# Side-chain edits in an antibody Fv against a DUF4258 protein

The target was a bacterial DUF4258 domain-containing protein: MTTQFTGMKIFSTTLARDREAMGDNITRWIHDNQQLEIVDKIVTQSSDKEFHCLTITLFYRERPRP

The starting Fv, with VH and VL each numbered sequentially, was: VH: EVQLVESGGGLVQPGGSLRLSCAASGFSISYYVMNWVRQAPGKGLEWVSWINSRRSESYYADSVKGRFTISRDNAKNSLSLQMNSLRDEDTAVYYCAREVLFFDAPGFDVWGQGTTVTVSS VL: DIQMTQSPSSVSASVGDRVTITCRASQGNYLLLAWYQQKPGKAPKFLIYAASNLASGVPSRFSGSGSGTDFTLTISSLQPEDFATYYCLQFGNYSDTFGGGTKVEIK

The predicted pose of the binder on its target:
């Protein structure tokens, strides 16, 4: 295991109209958690006639301390 | 403090037009989906319309589609509802509401006090 | 569009009673259901998002549950300030739908 992560954060929205707000929430979470290093991401989407789900999973670990 | 204040309500005859305004303070509407919701006298709540933060998309309840137009002026921090071809059933208190995303689900967290529209002969 | 059936239309209850209000959606909704409280002459107050999560400042006697098409709001021990009309709201990608409302009255 050459890449180590200790947690993940999942963001999702079911309504397309809220995707901009989801992006803002992700950005805010990253700014509020600068002790964490984002080491990977997975983006998934599913859709039907009524709903368009978008999910972004961020994988993180603690940043090395000086 | 975060606040929404509606204005522009009044008495109008059937077939007439009216423009509602919603002034926001304490936050910028440019980051939010904004909504109009109405309530006829003695009746329940009815969603009317939303407009996204980029103004690229809006949607309307079937009962008002083609007659009402939602718009926003992000520089003036205001939301508007242009109502044309008004009918008796459009008589209601009109609220504007801010839509927020609570983790993964939306909600209308801030509402104005409402402005009253009366459509009467 | 998703249709919402809210029941009962009214309920008479005493302080301390457990009150249950239900909403049924015409189709599945991915838990995009909210609950609102409204007192006469006032704008609605946000209670619950995503079917079961309390909004900030909402007392713990309020709870929401449900999935698929059937959802409930429960007030575990009714207080004097809880006499109001309650609405569910179903979000959809295009249109949103309120339930017809439930008026909670003092017995």
């Amino acid at each position: 295991m050459t890449t180590q992560f200790t947690g993940m954060k999942i963001f999702s929205t079911t309504l397309a109209r809220d995707r901009e707000a989801m992006g803002d929430n992700i950005t805010r979470w990253i700014h509020d958690n600068q002790q964490l290093e984002i080491v990977d991401k997975i983006v998934t989407q599913s859709s039907d006639k009524e709903f368009h789900c978008l999910t972004i999973t961020l994988f993180y670990r603690e940043r090395p301390r000086p | 403090e975060v606040q929404l204040v509606e204005s522009g309500g009044g008495l109008v005859q059937p077939g007439g037009s009216l423009r509602l305004s919603c002034a926001a303070s304490g936050f910028s509407i440019s980051y939010y989906v904004m909504n109009w919701v109405r309530q006829a006298p003695g009746k329940g709540l009815e969603w009317v319309s939303w407009i996204n933060s980029r103004r690229s998309e809006s949607y309307y309840a079937d009962s008002v589609k083609g007659r009402f137009t939602i718009s926003r002026d992000n520089a003036k921090n205001s939301l508007s509802l242009q109502m044309n071809s008004l009918r008796d059933e459009d008589t209601a208190v009109y609220y504007c509401a801010r839509e927020v995303l609570f983790f993964d689900a939306p909600g209308f967290d801030v509402w104005g006090q409402g402005t009253t529209v009366t459509v009467s002969s | 569009d998703i249709q919402m059936t809210q029941s009962p239309s009214s309920v008479s209850a005493s302080v301390g009673d457990r009150v249950t209000i239900t909403c049924r959606a015409s189709q599945g909704n991915y838990l995009l259901l909210a609950w609102y409280q409204q007192k006469p002459g006032k704008a609605p107050k946000f209670l619950i998002y995503a079917a079961s999560n309390l909004a900030s400042g909402v007392p713990s006697r309020f709870s929401g549950s449900g999935s698929g098409t059937d959802f409930t709001l429960t007030i575990s021990s009714l207080q004097p300030e809880d006499f109001a009309t309650y609405y569910c709201l179903q979000f959809g990608n295009y249109s949103d739908t309120f339930g017809g409302g439930t008026k909670v009255e003092i017995k």

All structures and outcomes here were computed rather than measured, and real binding may differ.

## CDR-H3, CDR-L3 and their neighbours

The first variant combined VH F103M with VL G92W. VH F103 had packed against target I10, and the backbone of VL G92 had hydrogen-bonded to target R17. With both edits made, binding was predicted to be comparable, so the starting design remained the current lead. The methionine only grazed target S12 and N25. The tryptophan kept the backbone bond and reached target F51, while VL F91 lost its packing on target L15, so gains and losses may have cancelled.

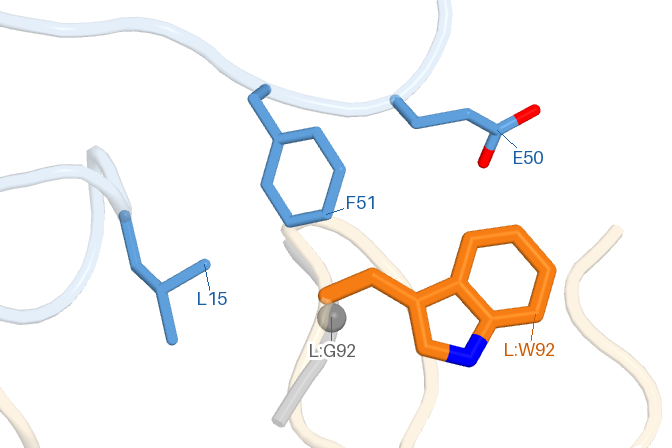
VL G92W near target L15, E50 and F51, with the old side chain gray, the new one orange and target residues blue. Throughout, dashed lines are the polar contacts of just the one model drawn; the text counts only contacts that most of the models share.

VL F91L replaced the ring that rested on target L15. Compared with the current lead, it produced equivalent predicted binding and was not kept. Leucine made only glancing contact with target L15 and R17. Elsewhere, VH L101 left target M22 and VL L32 left target F51, but VH Y31 engaged target D24, N25 and R28, perhaps compensating.

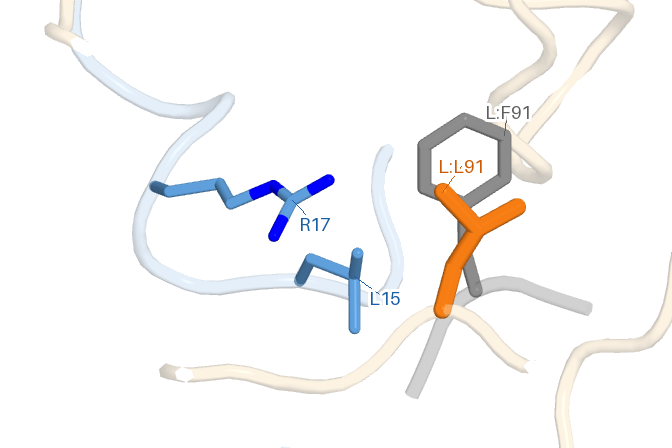
VL F91L beside target L15 and R17.

VH D104Q exchanged an aspartate lying against target S12 for a longer, neutral amide. In comparison to the current lead, this binder showed no real change in computed affinity and was set aside. Glutamine hydrogen-bonded to target S12, packed on S12 and T13, and formed backbone hydrogen bonds with T14, while VH Y31 met target D24. The added contacts brought no evident benefit, possibly because polar groups must give up water to pair.

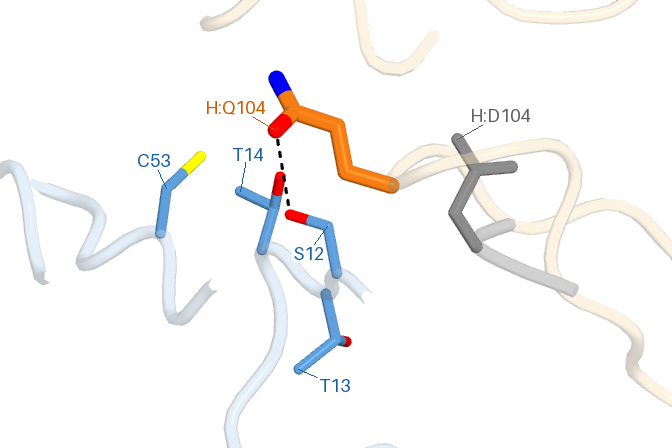
VH D104Q with target S12, T13, T14 and C53.

VL F91I put a β-branched side chain in place of the ring on target L15. The variant's predicted affinity was maintained, and the current lead stood. Like leucine, isoleucine only brushed target L15 and R17. VH Y31 again engaged target D24, N25 and R28, while VH V33 and VH L101 lost their packing on target R17 and M22, respectively. An aromatic ring thus seemed dispensable at VL 91.

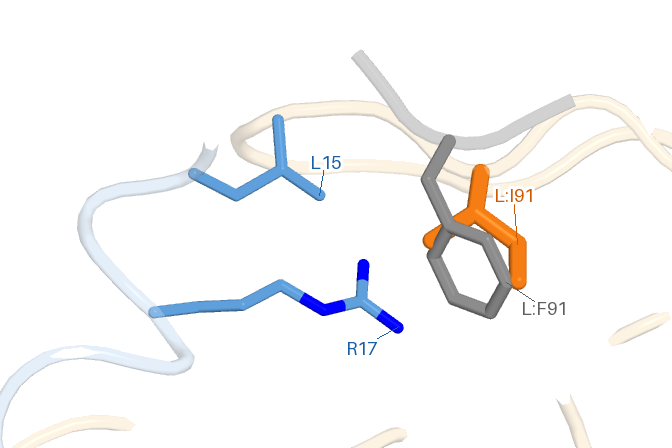
VL F91I beside target L15 and R17.

VH W50Q, VH E99Q and VH L101N were made together. The tryptophan had packed on target R17, the glutamate had formed a salt bridge with R17 while close to the like-charged D18, and the leucine had touched target D18 and M22. The predicted outcome was a loss of binding, and the edits were dropped. The variant could not be placed reliably on the target. Removing both nonpolar packing and a countercharge around R17 was a plausible cause, although no single edit could be blamed.

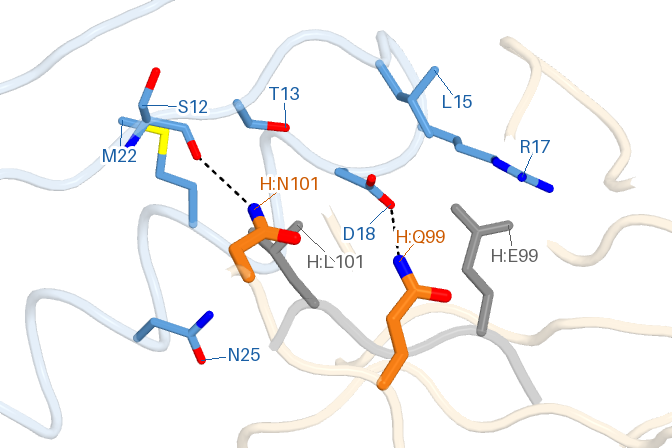
VH L101N and VH E99Q with target S12, T13, L15, R17, D18, M22 and N25.

VH L101V shortened the same leucine that lay against target D18 and M22. With this edit made, binding was expected to be better, and the variant became the current lead. Valine packed on target T13 and D18, while VH Y31 settled against target D24 and N25, with a backbone hydrogen bond to N25. The compact side chain probably let the Fv seat more snugly. VH Y31 alone was an unlikely explanation, having gained similar contacts in the VL 91 variants.

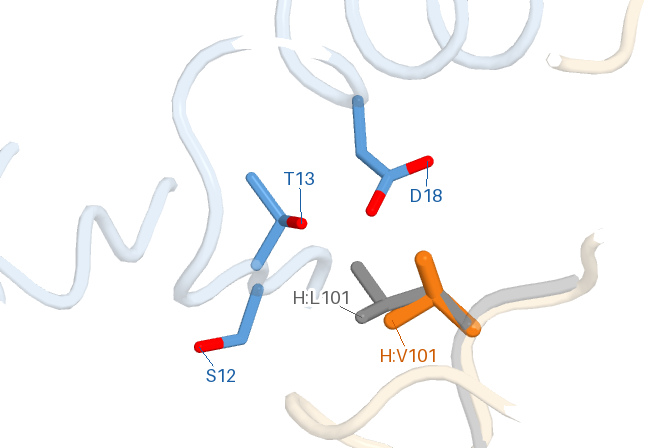
VH L101V near target S12, T13 and D18, with the old binder superimposed on the new pose.

## Around target R17

VH F108D introduced an acid where phenylalanine had only skimmed target R17. Compared with the current lead, it produced equivalent modelled binding and was not retained. The aspartate found no lasting contact with the target, suggesting that this position was too peripheral for a charge to help.

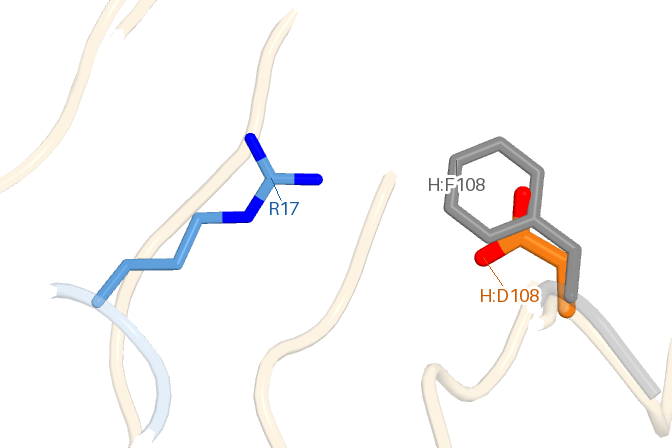
VH F108D and target R17.

VL D96Y replaced an aspartate that formed a salt bridge with target R17. In comparison to the current lead, the binder carrying it showed a large loss of predicted affinity and was rejected. No dependable bound arrangement emerged. Tyrosine lacks the charge and needs more room, so this lone edit suggested that R17 required a small, acidic partner here.

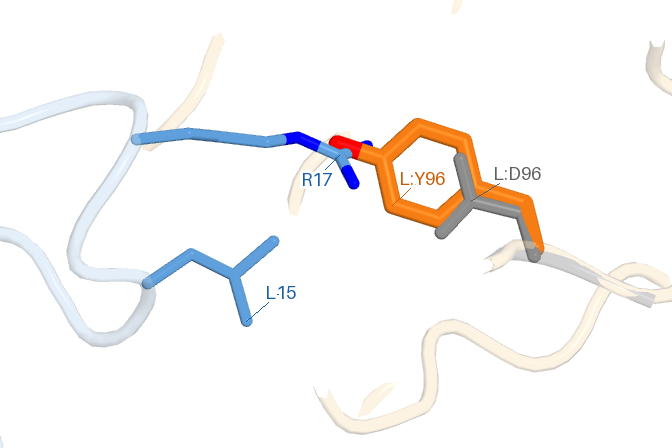
VL D96Y near target L15 and R17, with the variant superimposed on the earlier design's pose.

VH W50D was paired with VH S56H. The tryptophan had lain against target R17, and the serine had hydrogen-bonded to target E20. The variant's computed affinity decreased, and neither edit was kept. Yet the aspartate packed on R17 and formed a salt bridge with it, and the histidine both bonded to and packed on E20. VH D104 also gained contact with target T13, and VL G92 a backbone bond to R17. These contacts did not explain the loss, though the broad tryptophan ring may have been worth more than another acid.

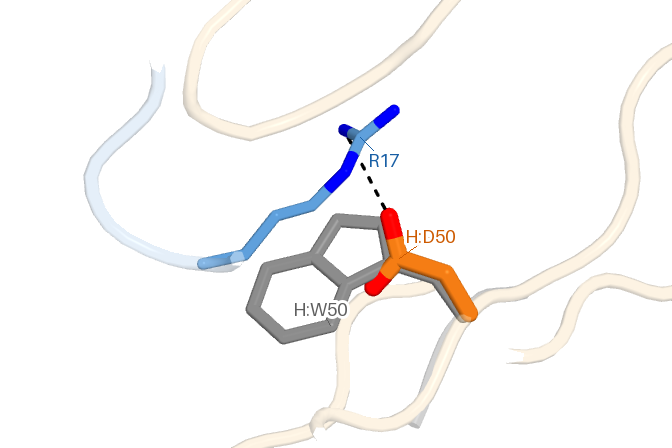
VH W50D and target R17.

## CDR-L1 and the heavy-chain loops

The next variant joined the reversal VH V101L to VL N29S and VL Y30D. In the current lead, the valine touched target T13 and D18, the asparagine target F51, and the tyrosine target D48. The outcome was a large loss of predicted binding, and the edits were discarded. The complex was too uncertain to interpret. Leucine had already ranked below valine, and an aspartate near target D48 may have added repulsion.

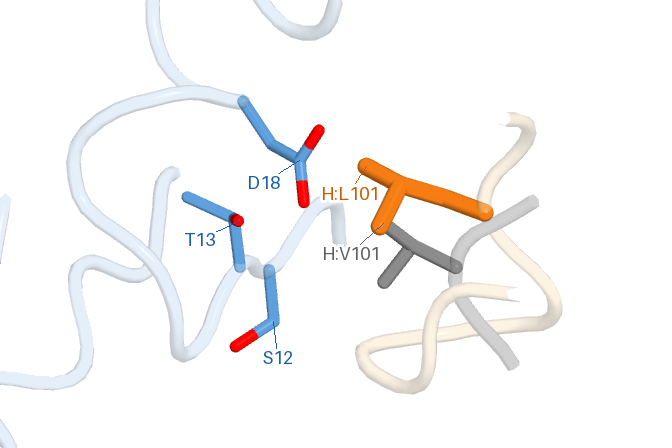
VH V101L with target S12, T13 and D18.

VH F103T shrank a residue that now made only marginal contact with target S12 and T13. With this edit made, binding was predicted to be poorer, so phenylalanine stayed. Threonine grazed S12, and neighbouring VH D104 lost its backbone-to-backbone hydrogen bond with target T14. Since methionine had been tolerated in the first variant, a large nonpolar residue here may have supported the loop's shape.

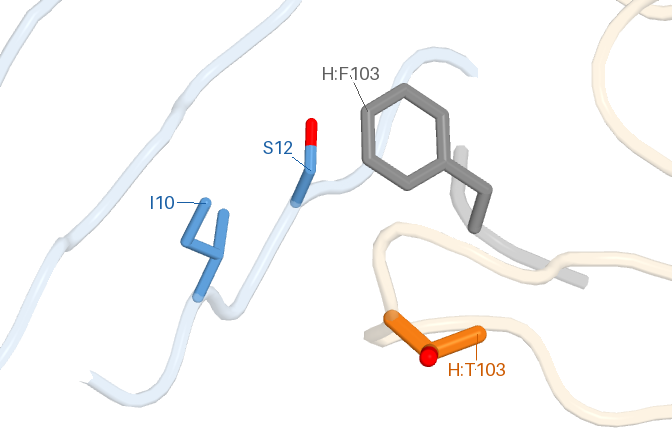
VH F103T near target I10 and S12.

VH D104N, VL L32E and VL N93H came together. The aspartate had packed on target S12 and C53 and made backbone bonds with T14. The leucine had covered target T14, L15 and F51, and the asparagine had touched F51 and bonded to the backbone of target E50. Compared with the current lead, the edits produced far looser predicted binding and were abandoned. No trustworthy structure resulted. A charge against nonpolar L15 and F51 seemed the likeliest cost, but that edit was not tested alone.

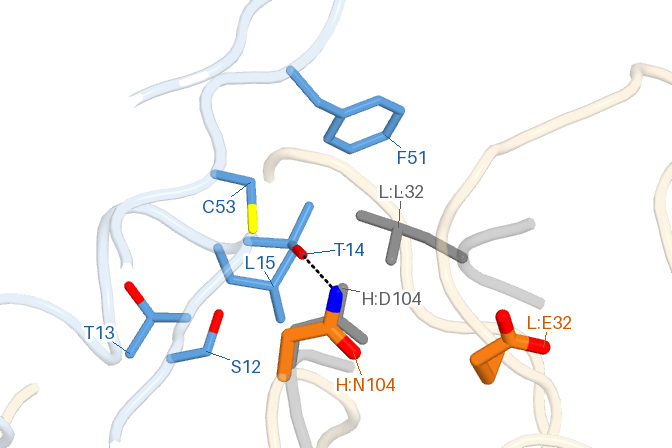
VH D104N and VL L32E with target S12, T13, T14, L15, F51 and C53.

VH S53R and VH R54Y were combined with VL Y30N. The serine had packed on target A21 and bonded to its backbone, the arginine had lain along target E20 and formed a salt bridge with D24, and the tyrosine had touched target D48. In comparison to the current lead, this binder showed a steep loss of modelled affinity and was not pursued. Its placement was unresolved. Crowding at A21 and removal of the salt bridge could both have contributed.

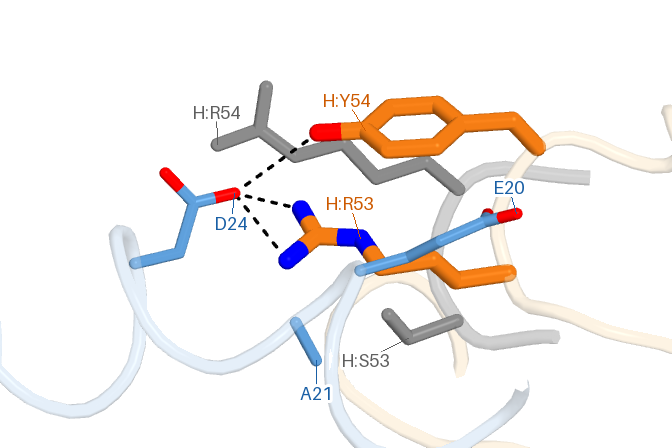
VH S53R and VH R54Y with target E20, A21 and D24.

VH P106R and VL N29F altered residues that rested on target L15 and F51, respectively. The variant's predicted affinity decreased sharply, leaving the current lead unchanged. Its contacts could not be assigned with confidence. Proline restrains a loop and suits a nonpolar neighbour, so arginine may have disturbed both shape and packing, although the added VL ring could also have interfered.

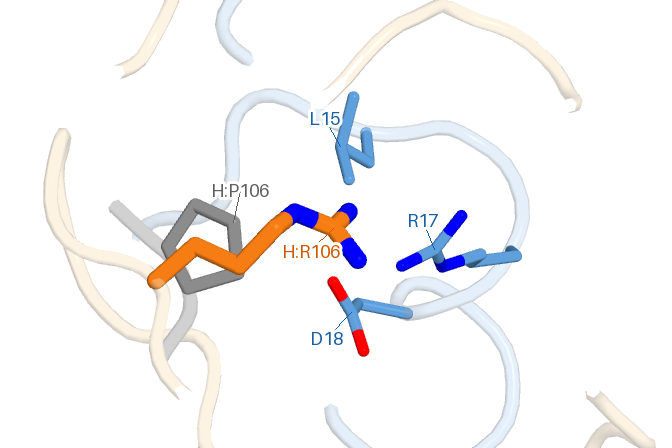
VH P106R near target L15, R17 and D18, with the variant superimposed on the earlier design's pose.

VH D104A and VL Y30S both trimmed side chains. The aspartate had touched target S12 and C53 and made backbone bonds with T14, while the tyrosine had leaned on target D48. The outcome was a gain in predicted binding, and this variant became the current lead. Alanine preserved the T14 bonds and packed on target S12 and T13, whereas serine made no persistent contact. Shedding a charge that was costly to bury may have helped, but neutral glutamine had brought no gain earlier, so small size or the VL edit may have mattered instead.

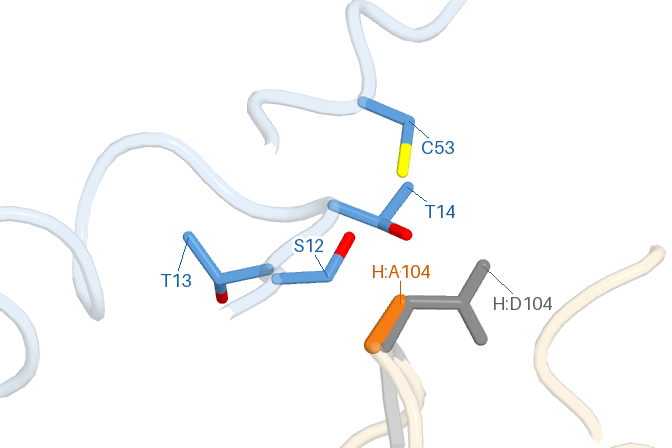
VH D104A with target S12, T13, T14 and C53.

## The target helix and the F51 loop

VH N52T was made with VL N29Q and VL Y94W. VH N52 had hydrogen-bonded to target E20, while VL N29 and VL Y94 had only brushed target E50 and R17, respectively. With these edits made, binding was expected to be better, and all three passed into the current lead. Threonine kept the E20 bond and added packing on R17, and VH R54 gained a backbone hydrogen bond to E20. Both new VL residues stayed at the fringe. The contacts pointed toward the threonine, but no variant isolated it.

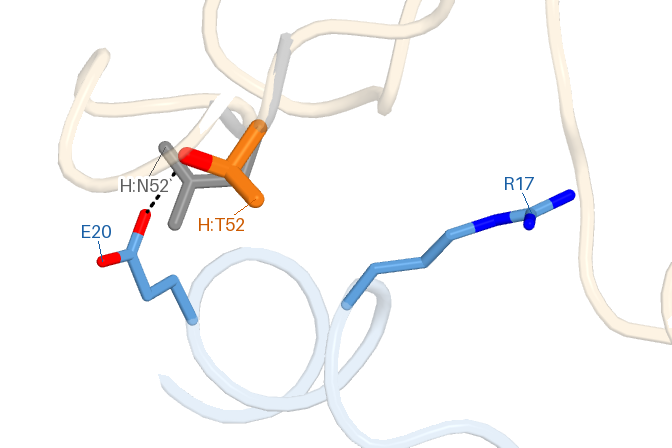
VH N52T with target R17 and E20.

VH N35E was made with VL S30M and VL G92Y. The asparagine had grazed target R17, the serine had by now settled on target F51, and the glycine had lightly touched target L15, R17 and F51. Compared with the current lead, the edits produced looser predicted binding and were not kept. Glutamate formed a salt bridge with R17, tyrosine packed on target E50 and made a backbone bond to R17, and methionine found no stable partner. VL N93 traded its packing on F51 for a bond to the backbone of target A16. Reduced coverage of F51 may have outweighed another acid beside an already paired arginine.

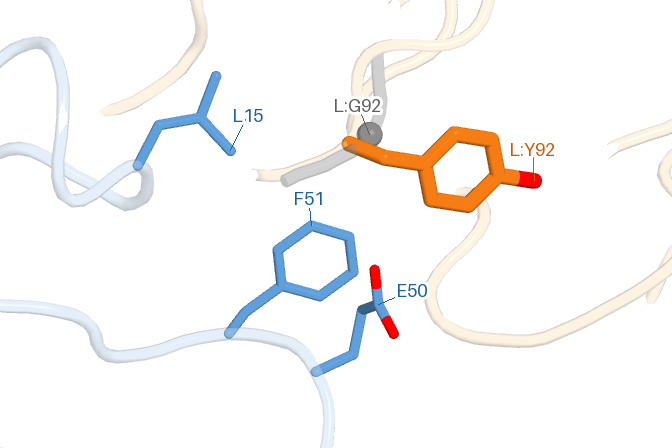
VL G92Y near target L15, E50 and F51.

## The interface as a whole

The best design carried VH N52T, L101V and D104A with VL N29Q, Y30S and Y94W. It was predicted to bind far better than the start, with moderate confidence in the modelled interface.

Its sequence was: VH: EVQLVESGGGLVQPGGSLRLSCAASGFSISYYVMNWVRQAPGKGLEWVSWITSRRSESYYADSVKGRFTISRDNAKNSLSLQMNSLRDEDTAVYYCAREVVFFAAPGFDVWGQGTTVTVSS VL: DIQMTQSPSSVSASVGDRVTITCRASQGQSLLLAWYQQKPGKAPKFLIYAASNLASGVPSRFSGSGSGTDFTLTISSLQPEDFATYYCLQFGNWSDTFGGGTKVEIK

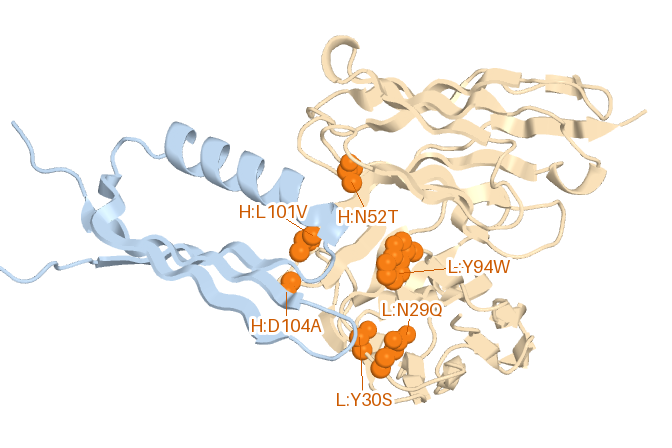
The final complex, with the target pale blue, the binder pale orange and side chains that differ from the start as orange spheres.

The predictions favored enclosing target R17 with acids at VL 96 and VH 99 and with packing from VH V33, W50 and T52. Further along the helix, they favored small hydroxyl residues at VH 52, 53 and 56 for target E20 and A21, arginine at VH 54 for target D24, and VH Y31 against target D24, N25 and R28.

In CDR-H3, the preferred pattern was valine at VH 101, a large nonpolar residue at VH 103, and alanine at VH 104 with its backbone paired to target T14. Target L15 and F51 were best served by uncharged neighbours: nonpolar VH P106, VL L32 and VL F91, together with VL S30 and N93.

The clearest changes to avoid were tyrosine at VL 96 and threonine at VH 103. Combined edits also argued, less directly, against replacing VH W50, crowding target A21, or placing charges against target L15 and F51. No variant that added another acid near target R17 improved predicted binding.